The most distinctive feature of this site is an arginine on a strand: a long, positively charged side chain among mostly small or neutral neighbors. It belongs to a Viral_Rep domain-containing protein from Onchocerca, and the binder is a 73-residue miniprotein built from helices. Nothing here has been tested at the bench; every structure and every effect on binding is a model's prediction, and whether any of these designs really binds is unknown.

The target's sequence: MTTSGNNTSSRAKRWVLTVFDVDNFNSNLIQTIGNGIAYAIIGKETCPTTGRQHLQCFLKFNSPVRFSTLQAKIPRGTHIESAKGTNFQNFKYCSKEAIQEEIGTRPIEPKKRKSEIQ

The starting binder: SENSGLSLEEKLKRLMKKDAPEISYILKVFLKDRKKKGIKREITAAELIEFAKKELGKAMVEAVEEAIKLLNQ

The two are predicted to dock like this:
């Protein structure tokens, strides 16, 4: 079940980031975090009200990574959450506008079951 | 003009509804910090900017300053 309020001790394989220091975050940085990247997407979005850009990122590591490890490696002020939802849902969320970079195999939309009667 | 007479906090919350994630994030963490410290008075722009400078870095300071400028139009 969801854990609340204990960001320092949390560990997870999947994370969602909102990066506001857009010029200091990219795939090279992501690959320095450790534990290997199974999938990552960096989407670039523009706030229509202010014109400012931010990055919406989904990271899936090969093994669990601590919140504190992420926080130490990424730009200040980055919003960090453990990911909720499916890999595909997170891909869709991060690809709403432009995709800046992508690493690994893009998640596939879960297929609806259908009858296979001929 | 729709913002006339509203507190800074309410104006920022309305800006959040227009897809301003930097404002959503700073307001969330700033209000949490104020609650931890027992501060009950209304938010001021100076306090928000100071918090961003101390805790969140230059990109967020710029975002907050631009947002406040928009709200004062």
């Amino acid at each position: 079940m969801t854990t609340s309020g204990n960001n320092t001790s949390s560990r997870a394989k999947r994370w969602v980031l909102t990066v506001f220091d857009v010029d200091n975050f990219n795939s090279n940085l992501i690959q320095t975090i450790g534990n290997g990247i199974a999938y990552a997407i960096i989407g670039k979005e523009t706030c229509p009200t202010t014109g400012r850009q931010h990055l919406q990122c989904f990271l899936k590591f090969n093994s669990p990574v601590r919140f504190s490890t992420l926080q130490a490696k990424i730009p200040r002020g980055t919003h960090i959450e453990s990911a909720k939802g499916t890999n595909f849902q997170n891909f869709k969320y991060c690809s709403k506008e432009a995709i800046q970079e992508e690493i690994g195999t893009r998640p596939i939309e879960p297929k609806k079951r259908k009858s296979e009667i001929q | 003009s729709e913002n006339s007479g509203l507190s800074l906090e309410e104006k920022l919350k309305r800006l959040m509804k227009k897809d301003a994630p930097e404002i959503s994030y700073i307001l969330k963490v700033f209000l949490k910090d104020r609650k931890k410290k027992g501060i009950k008075r209304e938010i001021t722009a100076a306090e928000l900017i100071e918090f961003a400078k101390k805790e969140l870095g230059k990109a967020m300071v710029e975002a907050v300053e631009e947002a406040i400028k928009l709200l004062n139009q």

That arginine is the target's R52. Around it lie F20 and D21 on one loop, T49 and T50 on another, and R76, G77 and T78 on a third, with C47, H54 and H79 on strands. In the starting model, the binder meets R52 mainly with helix 4: E62 and E66 each form a salt bridge with it, A63 packs against it, and the backbone of A59 hydrogen-bonds to it. Helix 2 supplies Y25, which lies against F20, T78 and H79, along with E22 on F20 and P21 on H54. The loop residue L56 rests on G77. This starting design is the first baseline, and each mutant is compared with the best design so far.

The first mutant carries three mutations: A to L at position 20, Y to W at position 25 and E to Q at position 66. Its predicted binding is judged much worse, so the baseline stays. In the baseline, A20 only brushes the target's C47, Y25 covers F20, T78 and H79, and E66 pairs with R52. The model can't settle on how the mutant sits, so there are no new contacts to compare. Losing the negative charge at 66 may hurt next to R52, but the three mutations can't be separated.

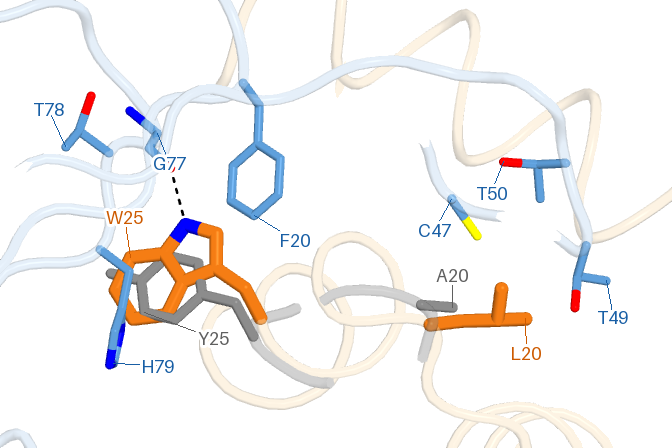
Y25W and A20L beside the target's F20, T49, T78 and H79, with the old side chains in gray, the new ones in orange and the target's residues in blue. Each close-up shows one of several predicted models, with close polar atoms joined by dashes; some don't hold up in repeat predictions, and the text doesn't count them.

The second mutant has one mutation, A to S at position 59 on helix 4. I'd call it a loser for binding the target, as predicted, and the baseline is unchanged. A59 packs on the target's D21, and its backbone hydrogen-bonds to R52. The mutant's placement is uncertain, so the contacts don't say why a slightly larger, polar side chain costs anything here.

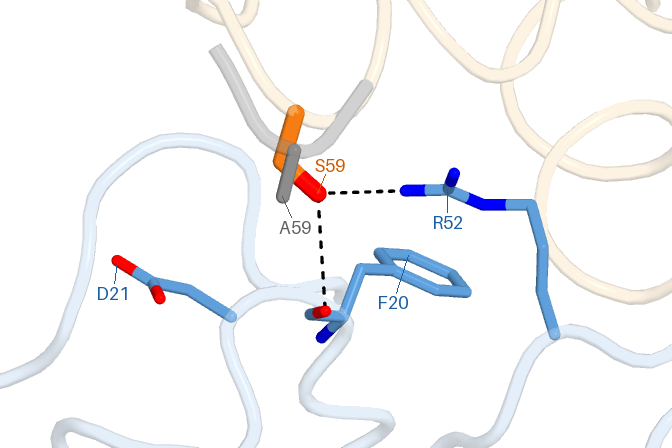
A59S at position 59, near the target's F20, D21 and R52.

Next come K to Q at position 18, A to M at position 20 and E to Y at position 62, all in one mutant. Predicted affinity decreases sharply relative to the baseline, which is kept. K18 grazes P48 and T49 of the target, A20 touches C47 lightly, and E62 forms a salt bridge with R52. No reliable arrangement emerges for the mutant. Tyrosine has no negative charge to offer R52, which is a likely part of the problem, though the other two mutations may share the blame.

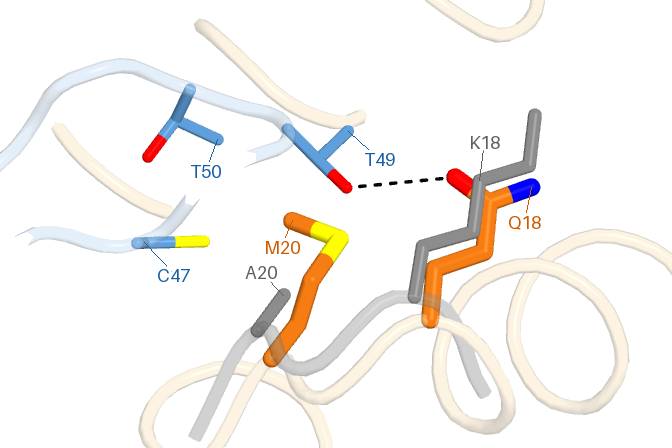
A20M and K18Q near the target's C47, T49 and T50.

At position 55, near the end of helix 3, E becomes Y. Per the model, binding moves neither up nor down to any clear degree, and the baseline stays as it was. E55 makes only slight contact with the target's R76; in the mutant, the backbone of Y55 hydrogen-bonds to R76. Since a backbone makes that bond, the side chain probably matters little at this spot.

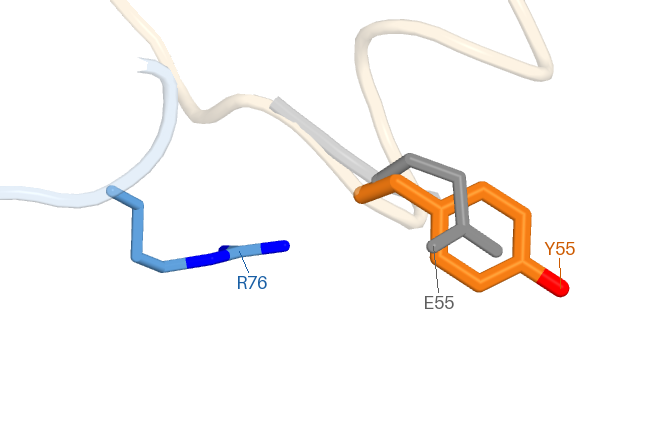
E55Y beside the target's R76.

The next mutant changes E to I at position 66, on helix 4. Its predicted binding is judged better, so it becomes the new baseline. E66 had both packed on the target's R52 and formed a salt bridge with it. I66 gives up the charge but still packs on R52 and adds T50. Meanwhile the binder's E22 picks up a salt bridge with R52, and E62 keeps its own. A20 now reaches T49 and A59 reaches F20, while A63 loses its packing on R52. My inference is that, with two other glutamates answering the arginine's charge, a greasy side chain is worth more at 66 than a third acid.

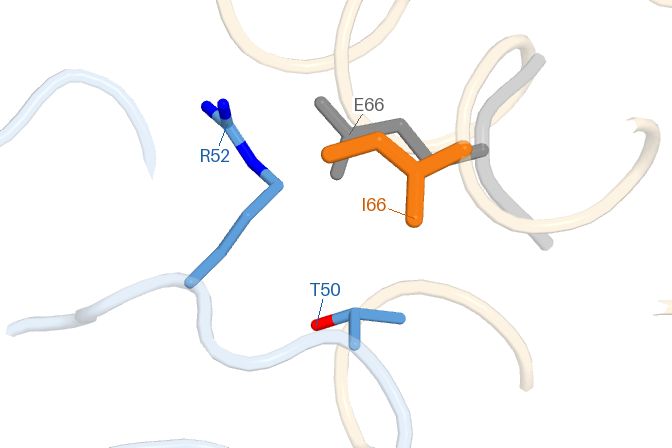
E66I against the target's T50 and R52.

On helix 2, K changes to Y at position 28. I'd call this mutation a loser for predicted binding, and the baseline holds. K28 sits near the target's H79 with only light contact, and Y28 finds no lasting contact at all. A63 regains its packing on R52, but that evidently doesn't make up for the change. The larger aromatic ring seems to find no surface to use here.

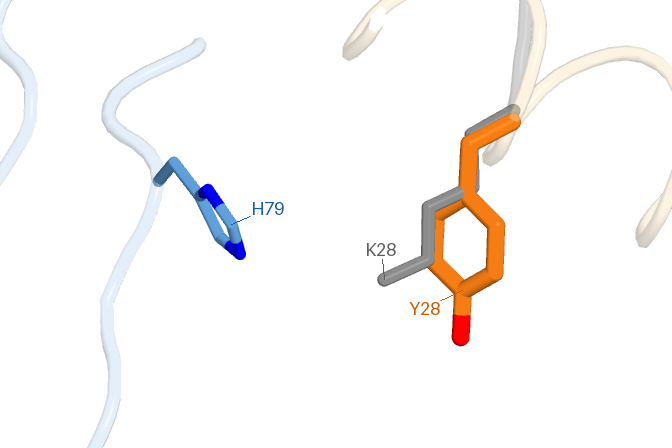
K28Y near the target's H79.

The next mutation is M to N at position 60, on helix 4. Predicted affinity increases relative to the baseline, and this mutant takes its place. M60 had packed on the target's F20; N60 touches F20, R76 and G77 only lightly. Elsewhere, the backbone of L56 gains a hydrogen bond to R76 and A63 packs on R52 again, while E22 loses its hydrogen bond to T50 and L70 its packing on T49. The small, polar asparagine may simply suit this spot better than a long greasy chain, even with less packing of its own.

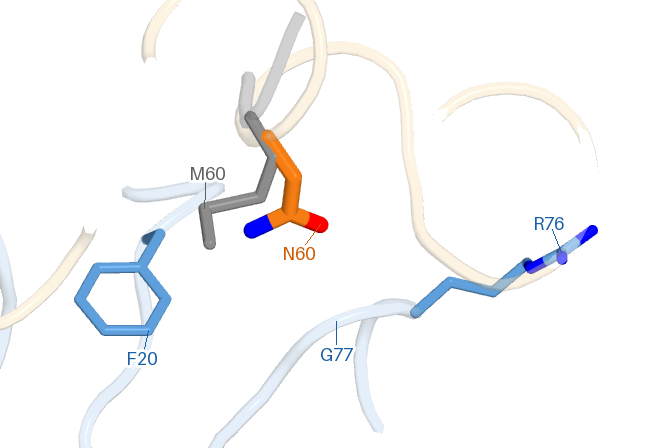
M60N near the target's F20, R76 and G77.

At position 21, at the start of helix 2, P becomes H. Per the model, binding moves sharply downward, so the baseline stays. In the current baseline, P21 packs on the target's C47. The model gives no trustworthy placement for H21. Proline is compact and nonpolar, and a bulkier, more polar ring may fit poorly against C47.

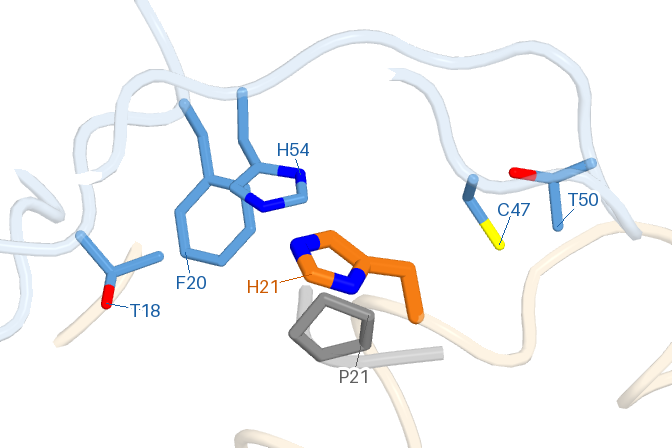
P21H near the target's C47, T50 and H54.

The following mutant combines D to E at position 19, E to I at position 22 and N to Q at position 60. Its predicted binding is judged much worse, and the baseline is retained. D19 brushes C47 and T49, E22 packs on F20 and forms a salt bridge with R52, and N60 lightly touches F20, R76 and G77, all on the target. How the mutant would sit is unclear. Isoleucine can't form E22's salt bridge, a plausible cost, but this mutant doesn't show which mutation does the damage.

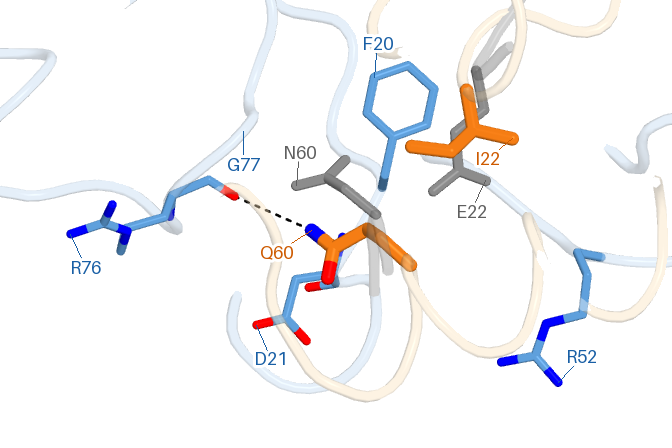
N60Q and E22I near the target's F20, R52, R76 and G77.

Position 21 changes again, this time from P to D. I'd call it a clear loser for binding the target in the model's eyes, by a large margin, and the baseline remains. P21's packing on the target's C47 is the contact at stake, and D21 on the binder has no dependable position to set against it. A charged side chain is a poor substitute for a nonpolar one resting on a cysteine, which is probably why this fails.

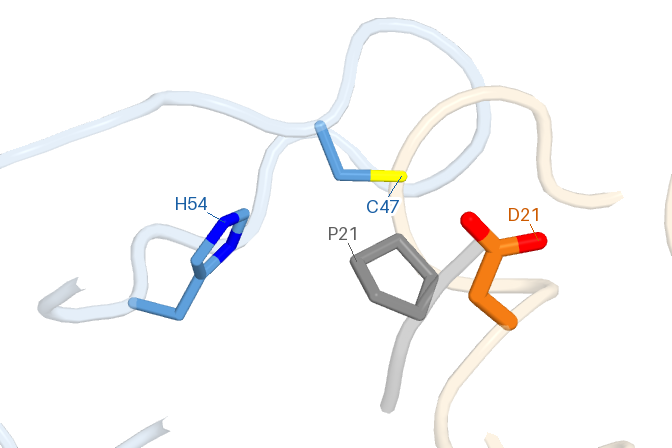
P21D, laid onto the earlier design's pose, near the target's C47 and H54.

On helix 4, A becomes L at position 63. Predicted affinity drops a great deal relative to the baseline, which stays in place. Here the mutant can be read: L63 packs on R52 as A63 did, and adds F20. The side chain of N60 also packs on G77 and hydrogen-bonds to its backbone. Yet L15 loses T49, and E22 loses its salt bridge with R52. The likely lesson is that the extra bulk gains local contact but disturbs better contacts nearby.

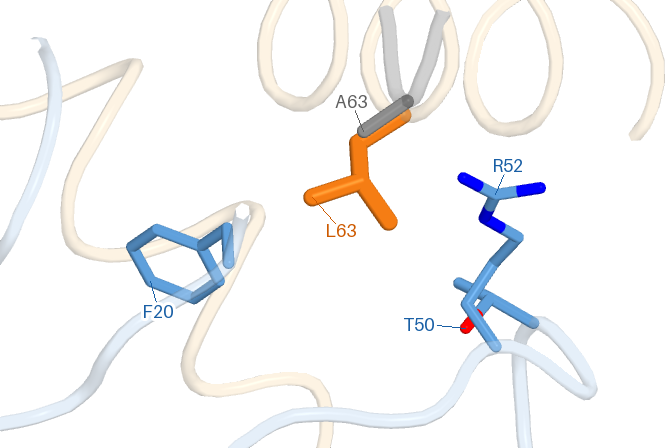
A63L against the target's F20, T50 and R52.

Helix 2 comes next, with Y to L at position 25. Per the model, binding moves strongly downward, and the baseline is kept. Y25 packs on the target's F20, T78 and H79, and its side chain hydrogen-bonds to the backbone of T78. The mutant has no well-defined placement. Leucine is greasy, but it has neither the aromatic ring nor the hydroxyl, and losing both is a reasonable explanation.

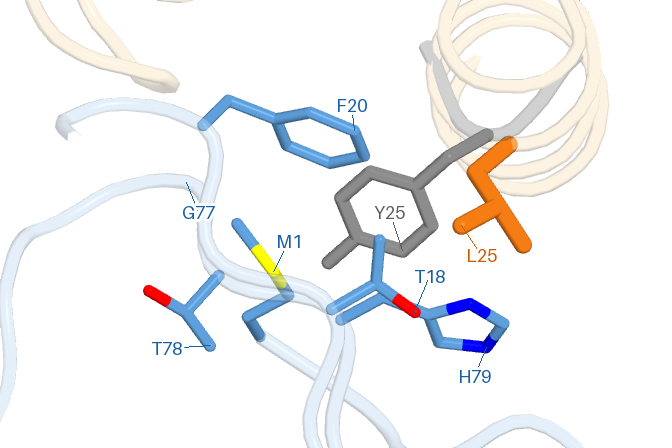
Y25L, laid onto the earlier design's pose, near the target's F20, T78 and H79.

Another triple mutant follows: K to T at position 32, K to N at position 36 and L to I at position 56. Its predicted binding is judged worse, so the baseline stands. Neither lysine on helix 2 has a lasting contact with the target, before or after. I56 keeps the backbone hydrogen bond to R76 and the packing on G77, and even gains a backbone hydrogen bond with G77. The contacts therefore don't explain the loss.

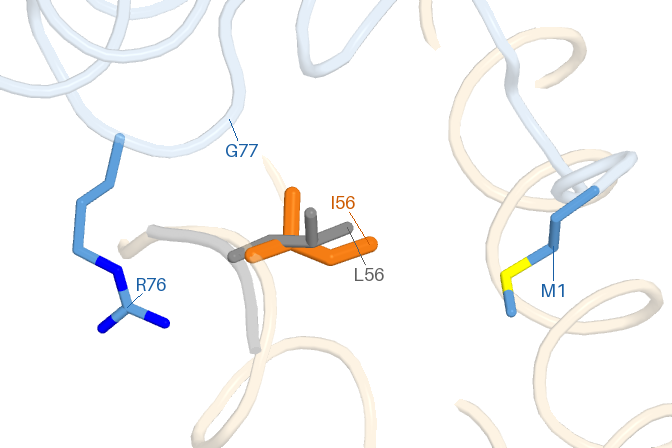
L56I near the target's R76 and G77.

The next mutant takes E to M at position 22, L to S at position 56 and L to F at position 70. I'd call it a strong loser for predicted binding, and the baseline doesn't move. E22 packs on F20 and pairs with R52, L56 packs on G77 and hydrogen-bonds to R76 through its backbone, and L70 lightly touches T49 and T50. The mutant's arrangement can't be trusted. Methionine lacks the charge that pairs with R52, a likely contributor, but the other two mutations are tied up in the same result.

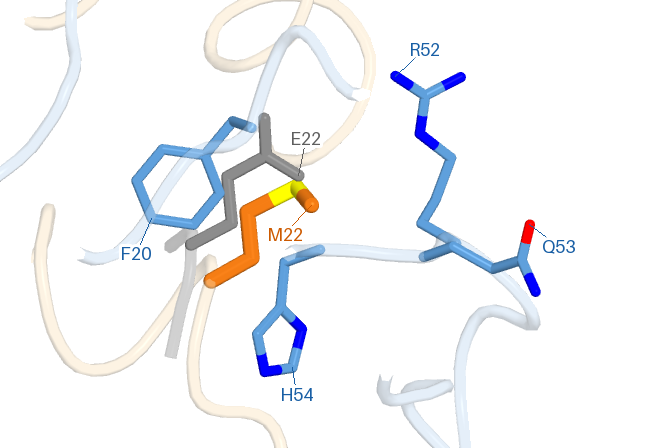
E22M near the target's F20, R52 and H54.

Now K to Y at position 53, L to Y at position 56 and A to T at position 59 arrive together. Predicted affinity falls far below that of the baseline, which is unchanged. K53 has no steady contact with the target, L56 covers G77, and A59 packs on F20 and D21 while its backbone hydrogen-bonds to R52. No firm placement exists for the mutant. Added bulk at 56 and 59 could crowd the interface, but nothing here tells the two apart.

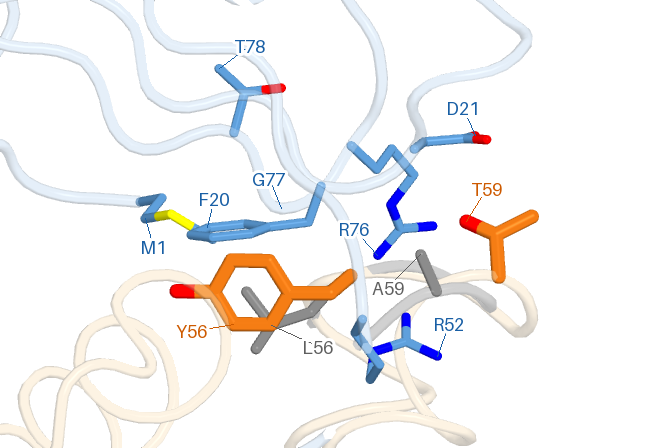
L56Y and A59T, laid onto the earlier design's pose, near the target's F20, D21, R52 and G77.

The next mutant joins A to P at position 20, A to S at position 59 and A to G at position 63. Per the model, binding moves upward, and this mutant becomes the new baseline. P20 still only brushes the target, at C47 and T50. S59 keeps D21 and the backbone hydrogen bond to R52 but gives up F20, and G63 merely grazes R52. Nearby, P21 adds H54 and L70 packs on T50, while L15 loses T49. The same serine looked unfavorable alone in the starting design, so its value may depend on its surroundings; the gain belongs to the three together.

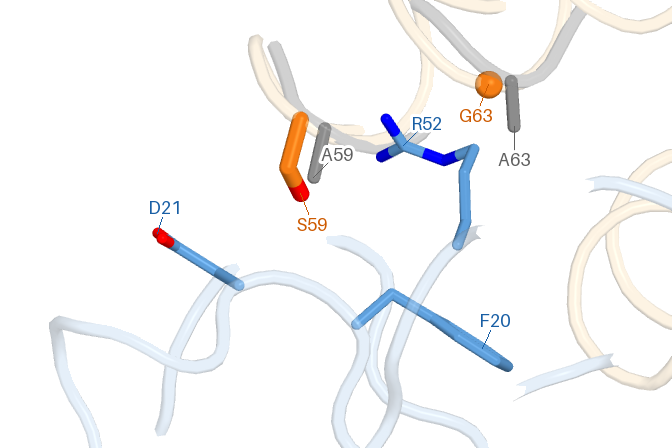
A59S and A63G near the target's F20, D21 and R52.

On helix 4, E turns into R at position 65. The mutant's predicted binding is judged much worse, and the baseline stays. E65 has no steady contact with the target, and the model is unsure where the mutant sits. The mutation reverses a charge, but the contacts can't say why that matters so much.

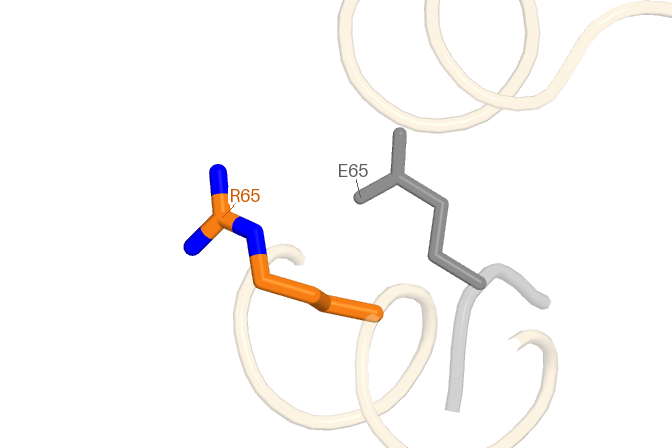
E65R on helix 4, with no target residue close enough to be drawn.

The next mutant brings K to E at position 18, P to K at position 21 and N to M at position 60. I'd call it a heavy loser for binding the target, again as predicted, and the baseline is kept. K18 packs on T49, P21 on C47 and H54, and N60 lightly touches F20, R76 and G77. The mutant settles into no reliable position. Placing a charged lysine where proline makes nonpolar contact is a plausible cost, though the other mutations may add to it.

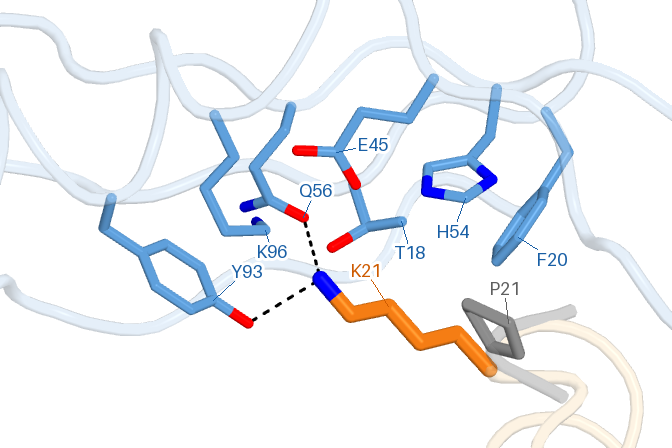
P21K near the target's F20, E45, H54 and Y93.

In the loop before helix 4, G becomes P at position 57. Predicted affinity decreases greatly relative to the baseline, which remains the best. G57 barely meets R76 and G77, whereas P57 packs on R76. Y25 also gains G77, and I66 gains T50. In exchange, the backbone of L56 loses its hydrogen bond to R76 and S59 loses D21. Proline is bulkier and stiffer than glycine, which may upset this turn.

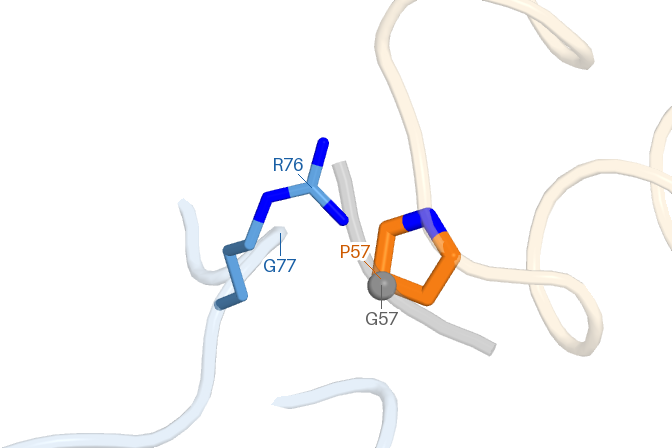
G57P near the target's R76 and G77.

The last baseline is therefore the overall best, carrying A20P, A59S, M60N, A63G and E66I. It is predicted to bind much better than the starting design, and the model is confident in its interface.

The final design: SENSGLSLEEKLKRLMKKDPPEISYILKVFLKDRKKKGIKREITAAELIEFAKKELGKSNVEGVEIAIKLLNQ

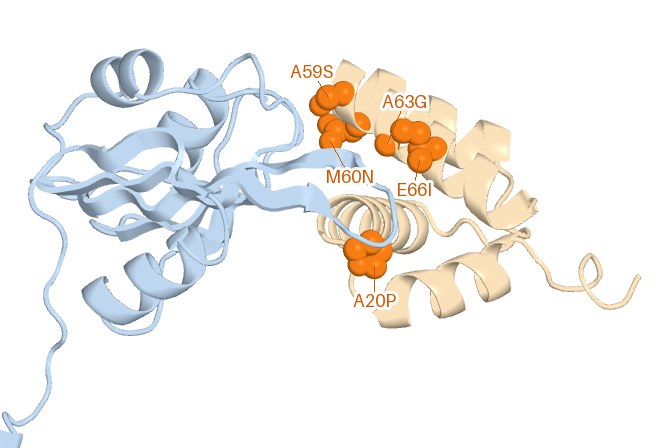
The whole final complex, with the target in pale blue, the binder in pale orange and the side chains that differ from the start as orange spheres.

What does this target want from a binder? Above all, the predictions favor an answer to R52's positive charge. In the final model, E22 and E62 both form salt bridges with it. Every mutant that replaces either one scores much worse, though always alongside other mutations, so the case for these acids is strong but not isolated. A third acid isn't needed: at position 66, isoleucine alone is predicted to beat glutamate.

Helix 2 calls for a tyrosine at 25 to cover F20, T78 and H79. Leucine fails there alone; tryptophan is tried only in company, so it remains an open question. Position 21 favors the compact, nonpolar proline against C47 and H54. Histidine and aspartate each fail alone, and lysine fails within a group.

Where helix 4 runs close to the target, small residues look best. At 63, leucine is predicted to be harmful, while glycine belongs to a favorable trio. At 59, what persists is a backbone hydrogen bond to R52; serine's value seems to depend on context, and threonine appears only in a poor combination. Asparagine at 60 improves on methionine by itself, while glutamine there is untested alone.

Near R76 and G77, the predictions favor leucine at 56 and glycine at 57, the leucine with less certainty because its replacements always come with others. Position 55 tolerates tyrosine as well as glutamate. Avoid, then, stripping the acids that face R52, putting polar or charged groups at 21, adding bulk at 63 or stiffening the turn at 57. And don't assume that a residue without contacts is free to change: E65 makes none, yet reversing its charge is predicted to be costly.